Designing a nanobody against a Dokdonella VasI/EvfG family protein

A tryptophan, the largest of the side chains, sits on a strand of our target, with several arginines on the same face. The target is a type VI secretion system VasI/EvfG family protein from Dokdonella, possibly just one domain of it, and the binder is a nanobody. Every structure and outcome here is a computed prediction, with no binding measurement behind it.

Target: MRFARCLPFALLTGLSVVSAKEPPNAPAPPKAATASTARGLVRMPAQARVGDTSLADAKIEFSCTTGKGGALQVAVILPAPESVAGFPLDAFEGPDGIGETKVLAKWSMLGPNAMDVASPISGWRGVDGDGFLLASSRRSNKESDLARLLRRWINDGGQQLWLTVDSPQGGAKLEVRAMPEGYRTRLGVALSQCFAVVHHR

Starting nanobody: QVQLQESGGGLVQAGGSLRLSCAASGIGDGVDIVAWYRQTPGKQRERIAIILPVGNTYYVDSVKGRFTISRDDAKNTMYLQMNSLIPEDTAVYYCNLVHIEGTTQTSFWGRGTQVTVSS

Here is the predicted structure of the unmutated complex.
């Protein structure tokens, strides 16, 4: 058994301060540090397919957190990933997914001022082992192409929102479509603070 | 250039707790996915916890309920709180940060910190 000590880096700053015993019931961090967890969230139906095969009960989730480290995230949820034949979902799992596959997702909105966004996409199993998530994210404290696309889609008469992901090994691609009808107000409210840095009429 | 510095490892008796820290510097304007990995000798590194930019967390079953990943964005520091430790948790623990900006994704690793859980 090797020593439990991390390599002490005396040439490093005080970031090496190590406690072998965590303080029991340490005080919560300052409230300001947790304020960035304020979060708008909308989950809504989506239509997903691989080639000609529809995937049952797909959802799309939009999330916005603000403050330091805040993010805008769009996630597709595939509740029965074992039924997905011909598309290698596990190749996208974890933070290394895009680096392993080199595949960029394409987000597209149709309607007035239609646009596309290429983005890394990362995947993982859901919290309870149910489903598979695929998500793209951007920092919420500055303007981003994804924020502009979503704002146009929600606020400027957008029609379909599409996600397209090419298979890293060729063959059928994953395609996911969402419609904003019935959700525009909820989406606008939930994502409004992530749109605050997008200055367009 | 991104640098990651891990701390908080050590020797602890079974049933005990440790809190690992990973301080990051040089991070740009993109988003970060933070993960903790562990490795026992002779085995592949195992991803055990992930925290996404919006705060969602995911765990492998062997640590779920016992370990908690978190981040403090004001301090650019990520944490792994490990409770109810068992000897099977003995490993070198690595912090991993994936920085995403535009279409570029870059992975950074800490040097690792040893955790030893005695029976």
């Amino acid at each position: 058994m090797r020593f439990a000590r991390c390599l002490p880096f005396a040439l490093l700053t005080g970031l090496s301060v190590v406690s072998a015993k965590e303080p029991p019931n340490a005080p919560a961090p300052p409230k300001a540090a947790t304020a960035s967890t304020a979060r708008g969230l909308v989950r809504m139906p989506a239509q997903a397919r691989v080639g000609d095969t529809s995937l049952a009960d797909a959802k799309i989730e939009f999330s916005c957190t603000t403050g330091k480290g805040g993010a805008l995230q769009v996630a597709v949820i595939l509740p029965a990933p074992e039924s997905v034949a011909g598309f290698p979902l596990d190749a996208f799992e974890g933070p290394d997914g895009i680096g392993e596959t080199k595949v960029l997702a394409k987000w597209s909105m149709l309607g007035p001022n239609a646009m596309d966004v290429a983005s890394p996409i990362s995947g993982w199993r859901g919290v309870d082992g149910d489903g598979f998530l695929l998500a793209s994210s951007r920092r919420s404290n500055k303007e981003s192409d994804l924020a502009r696309l979503l704002r146009r889609w929600i606020n400027d008469g957008g029609q379909q929102l599409w996600l397209t992901v090419d298979s890293p090994q060729g063959g059928a691609k994953l395609e996911v479509r969402a419609m904003p009808e019935g959700y525009r107000t909820r989406l606008g409210v939930a994502l409004s603070q992530c749109f605050a840095v997008v200055h367009h009429r | 250039q991104v640098q990651l510095q891990e701390s908080g490892g050590g020797l602890v008796q079974a049933g005990g707790s440790l809190r690992l820290s990973c301080a990051a510097s040089g991070i740009g304007d993109g988003v970060d996915i933070v993960a903790w990995y562990r490795q026992t000798p002779g085995k592949q590194r195992e991803r055990i916890a992930i925290i996404l930019p919006v705060g969602n967390t995911y765990y492998v079953d062997s640590v779920k309920g016992r370990f908690t990943i978190s981040r403090d964005d004001a301090k650019n520091t990520m944490y792994l709180q490990m409770n109810s430790l068992i000897p099977e948790d003995t490993a070198v623990y690595y912090c991993n940060l994936v920085h995403i900006e535009g279409t570029t994704q870059t992975s950074f690793w800490g040097r690792g910190t040893q955790v030893t859980v005695s029976s």

Numbering runs sequentially along each chain. Each round mutates the parent, meaning the best design so far, and is judged against it.

In the starting nanobody, G30 in CDR1 makes a backbone hydrogen bond to target R139, Y58 in CDR2 lies against target W124, G126 and V127, and G102 in CDR3 grazes target P120 and R138. What do G30P, Y58F and G102I do together? The variant is expected to be a far weaker binder, and it has no dependable placement on the target. Proline restricts the backbone and lacks an amide hydrogen, so G30P is a plausible culprit, though not an isolated one.

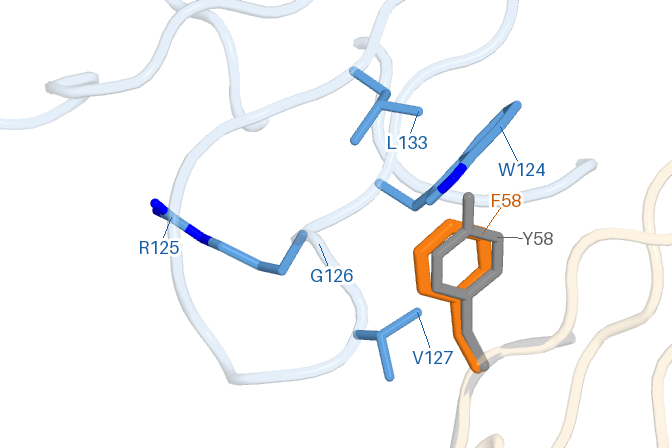
Y58F overlaid on the parent's pose near target W124 and V127, with the old side chain gray, the new one orange and target residues blue. Only one of the repeated predictions is pictured each time, with dashes for its possible hydrogen bonds; the discussion ignores those that don't recur across predictions.

What about Y58K, replacing that same ring beside target W124, with Q105L, where the CDR3 glutamine touches target I98? Again we expect a much weaker binder, and its position is unresolved. Lysine may be a poor substitute for a flat ring on this largely nonpolar patch.

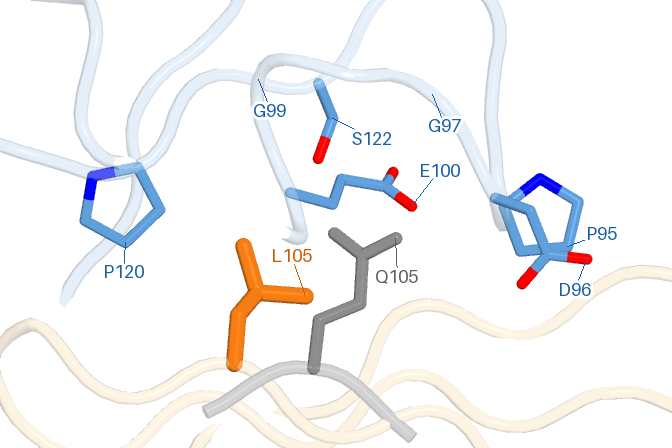
Q105L near target P95, E100 and P120.

Binder L52 in CDR2 rests on target W124. How does L52F fare alongside G30D, at the glycine bonded to target R139? Predicted binding is far weaker, with no clear docking arrangement. An acid near arginine sounds attractive, but the backbone may need glycine's flexibility. The pair cannot tell us which mutation is responsible.

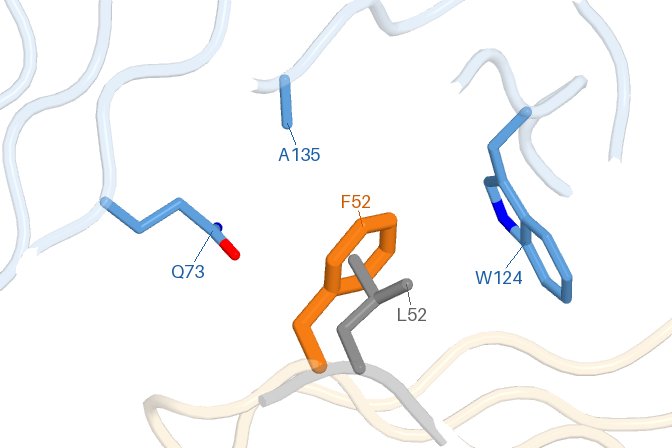
L52F near target Q73, W124 and A135.

Binder G55 in CDR2 has no lasting contact, and G102 only brushes target P120 and R138. What follows from G55H with G102R? This variant is expected to be a stronger binder and becomes the parent. H55 remains free, while R102 forms a salt bridge with target D145 and a backbone hydrogen bond to R138. The nanobody shifts, letting framework R47 bond to the backbone of target R125 and framework W109 meet P95. The new charge pair is the likelier cause, although H55 arrives with it.

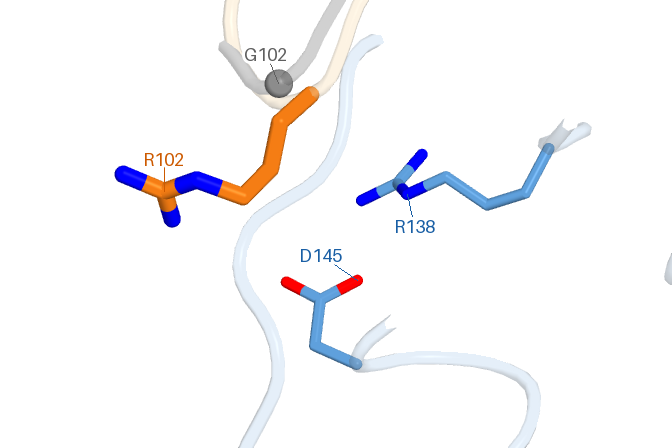
G102R with target R138 and D145.

Next come V34M, at a CDR1 residue with no regular target contact, and V98I, at a CDR3 valine now touching the target's own I98. Do these modest enlargements matter? They yield what should be a stronger binder, and both are carried forward. The new isoleucine sits against target G94 and P95, where an extra carbon may improve the fit. M34 still makes no steady contact, so any contribution from it is probably indirect.

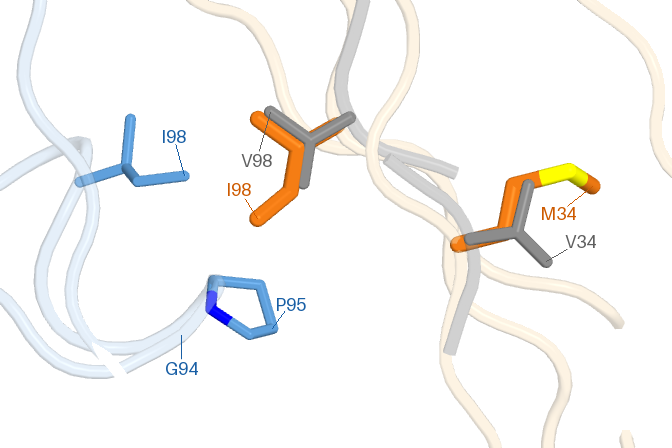
V98I and V34M, with target G94, P95 and I98.

In CDR1, D29 forms salt bridges with target R139 and K142, and in CDR3, N96 lies against target P95. Where do D29S and N96K take us? To a much weaker predicted binder, with no trustworthy model of the complex. Serine gives up the salt bridges and lysine adds positive charge toward an arginine-rich face, so either could hurt.

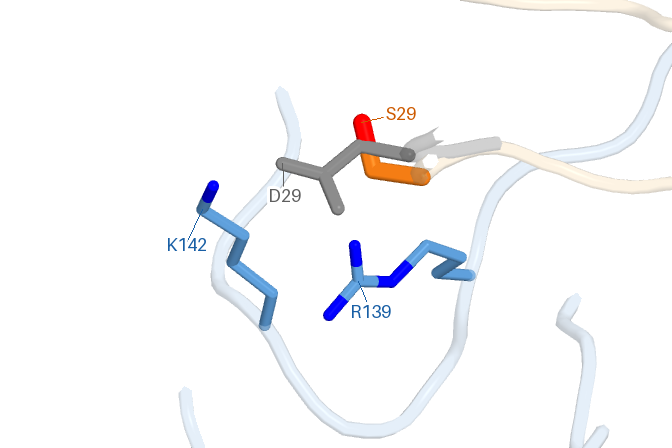
D29S overlaid on the parent's pose near target R139 and K142.

Binder L52 now just reaches target Q73, while its CDR2 neighbor V54 nestles among target S63, T65, A71 and Q73. What happens with L52F and V54F? The pair is expected to make a far weaker binder. F52 reaches target Q73, W124 and L133, and F54 extends toward R39, G40 and L41. But the nanobody moves, and despite some new contacts it loses the R47 salt bridge to target E93, the N56 hydrogen bond to target R39 and the I100 contact with target P120. A ring may be too large for the valine's niche.

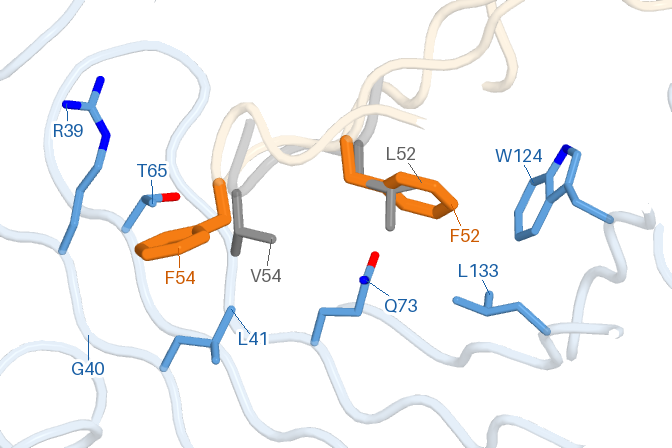
V54F and L52F, with the parent overlaid on the new pose, near target R39, L41, W124 and L133.

Consider D29E at the acid paired with target R139 and K142, I50V at a CDR2 residue touching target W124, and Y59M at one without steady contact. What would you expect? The prediction is a weaker binder. E29 keeps its salt bridges but no longer lies snugly against R139, V50 still meets W124, and M59 skims V127. Looser packing is a possible reason, though the contacts change too little to say.

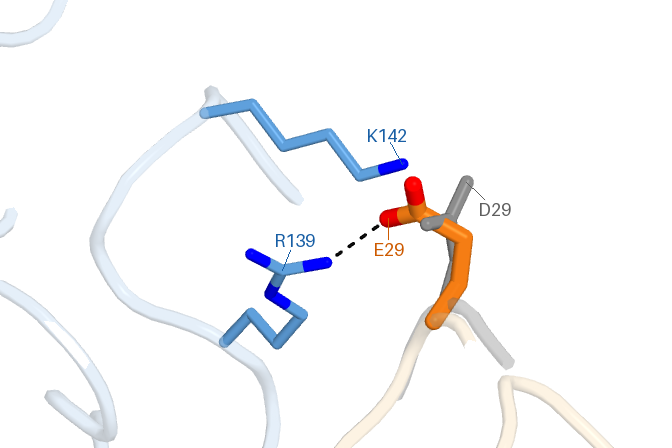
D29E with target R139 and K142.

Along CDR2, N56 hydrogen-bonds to target R39 and E61, Y58 covers target W124, V127 and L133, and Y59 stays clear. How do N56D, Y58Q and Y59N perform? A far weaker binder is expected, and no convincing complex emerges. Aspartate might suit R39 but would face the like charge of E61, and glutamine gives up the aromatic surface.

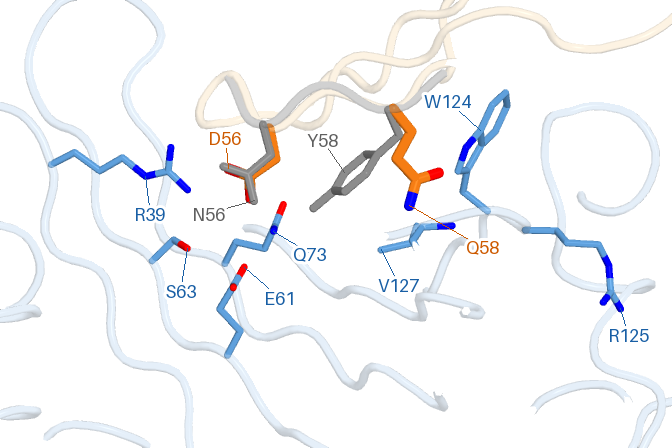
Y58Q and N56D overlaid on the parent's pose near target R39, E61, W124 and V127.

In CDR1, I33 lightly touches target S122, as L52 does target Q73, while Q105 contacts target P120 and hydrogen-bonds to S122. What comes of I33Y, L52Q and Q105Y? This combination should be a much weaker binder, and its placement is uncertain. The tyrosines may crowd the strand around S122, but we have no reliable contacts to check.

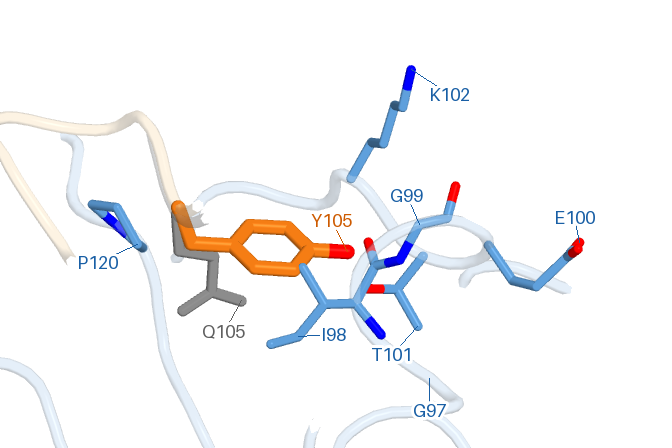
Q105Y overlaid on the parent's pose near target E100 and P120.

Suppose D29S, at the partner of target R139 and K142, comes with G30W, at a glycine now only grazing R139. What then? We get a far weaker binder in prediction, again without a settled pose. Both variants carrying D29S have fared badly, as has every G30 replacement so far, which suggests that this stretch of CDR1 tolerates little change.

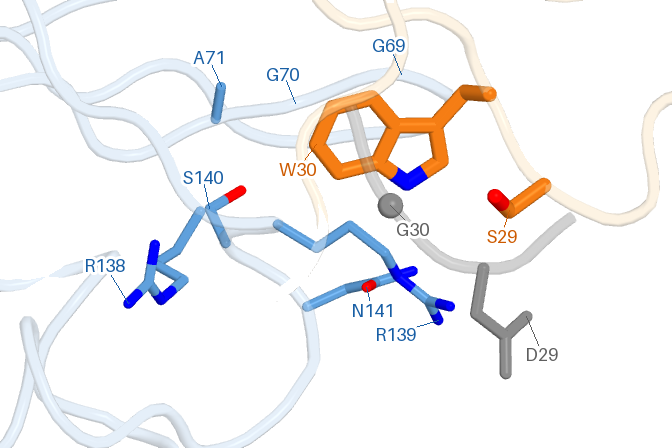
G30W and D29S overlaid on the parent's pose near target R138 and R139.

Binder I50 and Y58 both lean on target W124, and Y58 also on V127 and L133. What is the effect of I50L with Y58K? The variant is expected to be a weaker binder. In a shifted pose, L50 stays on W124, while K58 forms a salt bridge with target D130. That charge pair apparently does not repay the lost ring contacts, though leucine may share the blame.

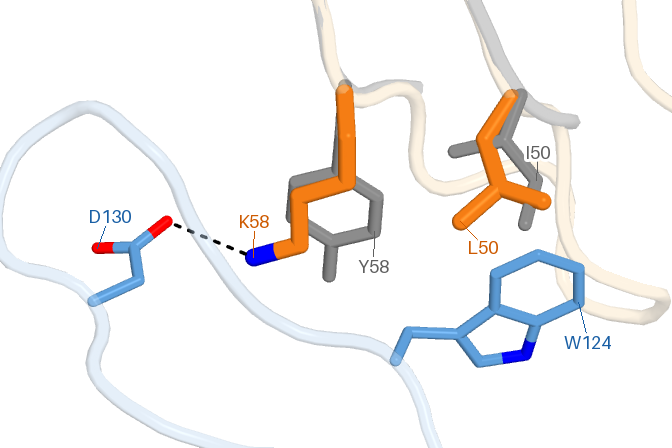
Y58K and I50L, with the parent overlaid on the new pose, near target W124 and D130.

Now take L52F, at the leucine skimming target Q73, I98V, at the isoleucine on target G94 and P95, and Q105M, at the glutamine beside target P120 and S122. Which way does this go? It gives an expected stronger binder, which becomes the parent. F52 lies against target W124 and L133, V98 touches P95 and W124, and M105 stretches along E100, P120, I121 and S122. The pose shifts, costing the R47 salt bridge to target E93 and the R102 hydrogen bond to target R138, but broader nonpolar packing seems to outweigh this. L52F's earlier setbacks may therefore reflect its companions.

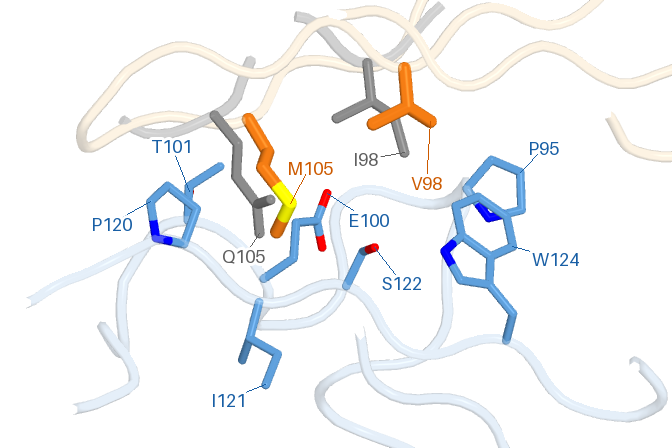
Q105M and I98V with target P95, E100, P120, S122 and W124.

Binder G30 sits at the edge of target R139, V31 lies along target S137, R138 and R139, and V54 occupies its niche by target T65 and A71. What do G30Q, V31D and V54A bring? A much weaker binder is predicted, with no well-defined complex. Aspartate could be costly to bury even beside arginines, alanine may underfill the niche, and the glycine is gone again.

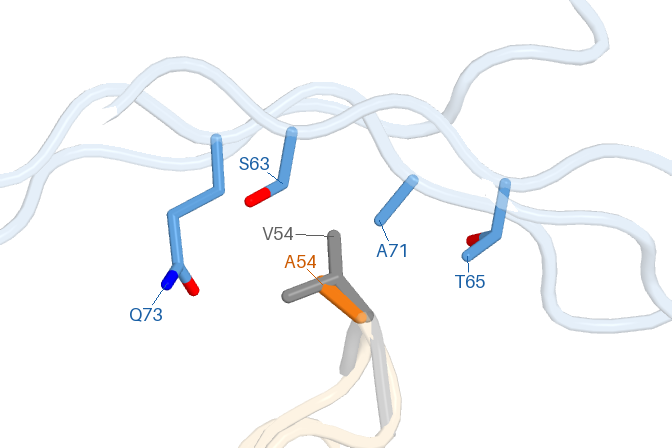
V54A overlaid on the parent's pose near target S63, T65, A71 and Q73.

Binder R102 now makes only glancing contacts, including target R138 and D145, while M105 spans target E100 and P120 through S122. What is the result of R102G with M105I? This one is expected to be a far weaker binder. G102 brushes P120 and R138, I105 retains only P120, and the nanobody shifts, although R47 regains its salt bridge to target E93. Branched isoleucine probably cannot match methionine's reach, and the arginine may matter more than its light contacts suggest.

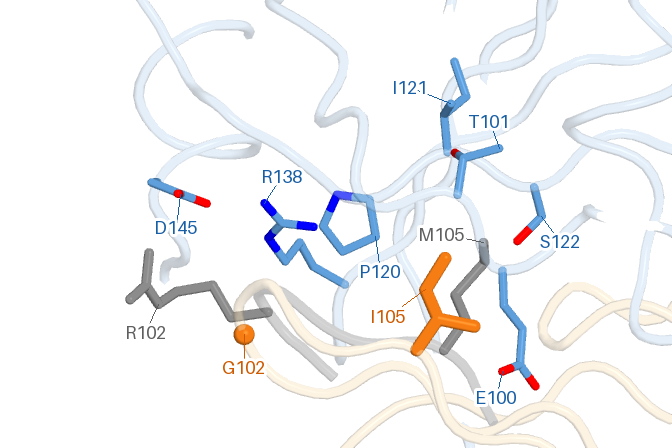
M105I and R102G with target E100, P120, S122, R138 and D145.

And H55G, at a histidine just touching target R39, with R102G and M105Q, at the residues near target D145 and along P120 through S122? Restoring these starting residues gives a weaker expected binder. G55 and G102 make only faint contacts, and Q105 touches target I98 and P120. As the pose moves, binder I33 and F52 leave target W124, while R47 and Y58 meet it. Arginine and methionine may help hold the parent's orientation, but their shares cannot be separated.

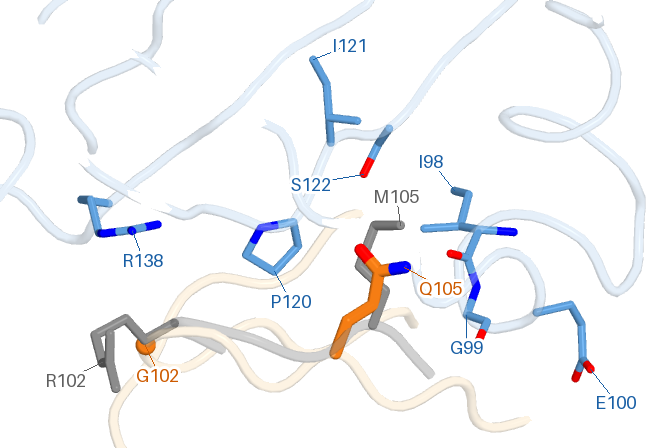
M105Q and R102G with target I98, E100, P120 and R138.

The best design overall comes from round thirteen and carries V34M, L52F, G55H, G102R and Q105M. It is expected to be a far stronger binder than the start, and its interface is modelled with confidence.

Final nanobody: QVQLQESGGGLVQAGGSLRLSCAASGIGDGVDIMAWYRQTPGKQRERIAIIFPVHNTYYVDSVKGRFTISRDDAKNTMYLQMNSLIPEDTAVYYCNLVHIERTTMTSFWGRGTQVTVSS

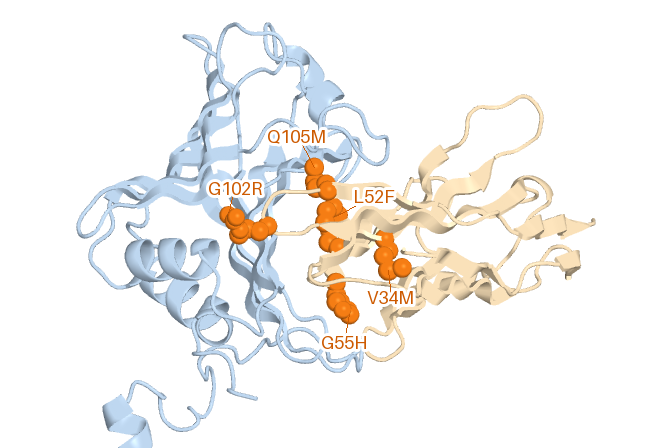
The final complex, with the target pale blue, the nanobody pale orange and the side chains that differ from the start as orange spheres.

So what does this target want? The predictions favor nonpolar side chains around its W124, supplied by binder I33, I50, F52 and V98, while binder Y37, N96, V98 and W109 gather around its P95. They favor a long, flexible methionine at binder position 105 along target P120 through S122, and arginine at 102 within reach of target D145. In CDR1, they favor D29 facing target R139 and K142, followed by glycine and valine. In CDR2, they favor a compact V54, a neutral N56 bonding to target E61, and tyrosine at 58 against target V127.

They disfavor removing the acid at 29, replacing G30, resizing V54, and putting lysine or glutamine at 58. Since no mutation is tested alone, each preference remains an inference from combinations.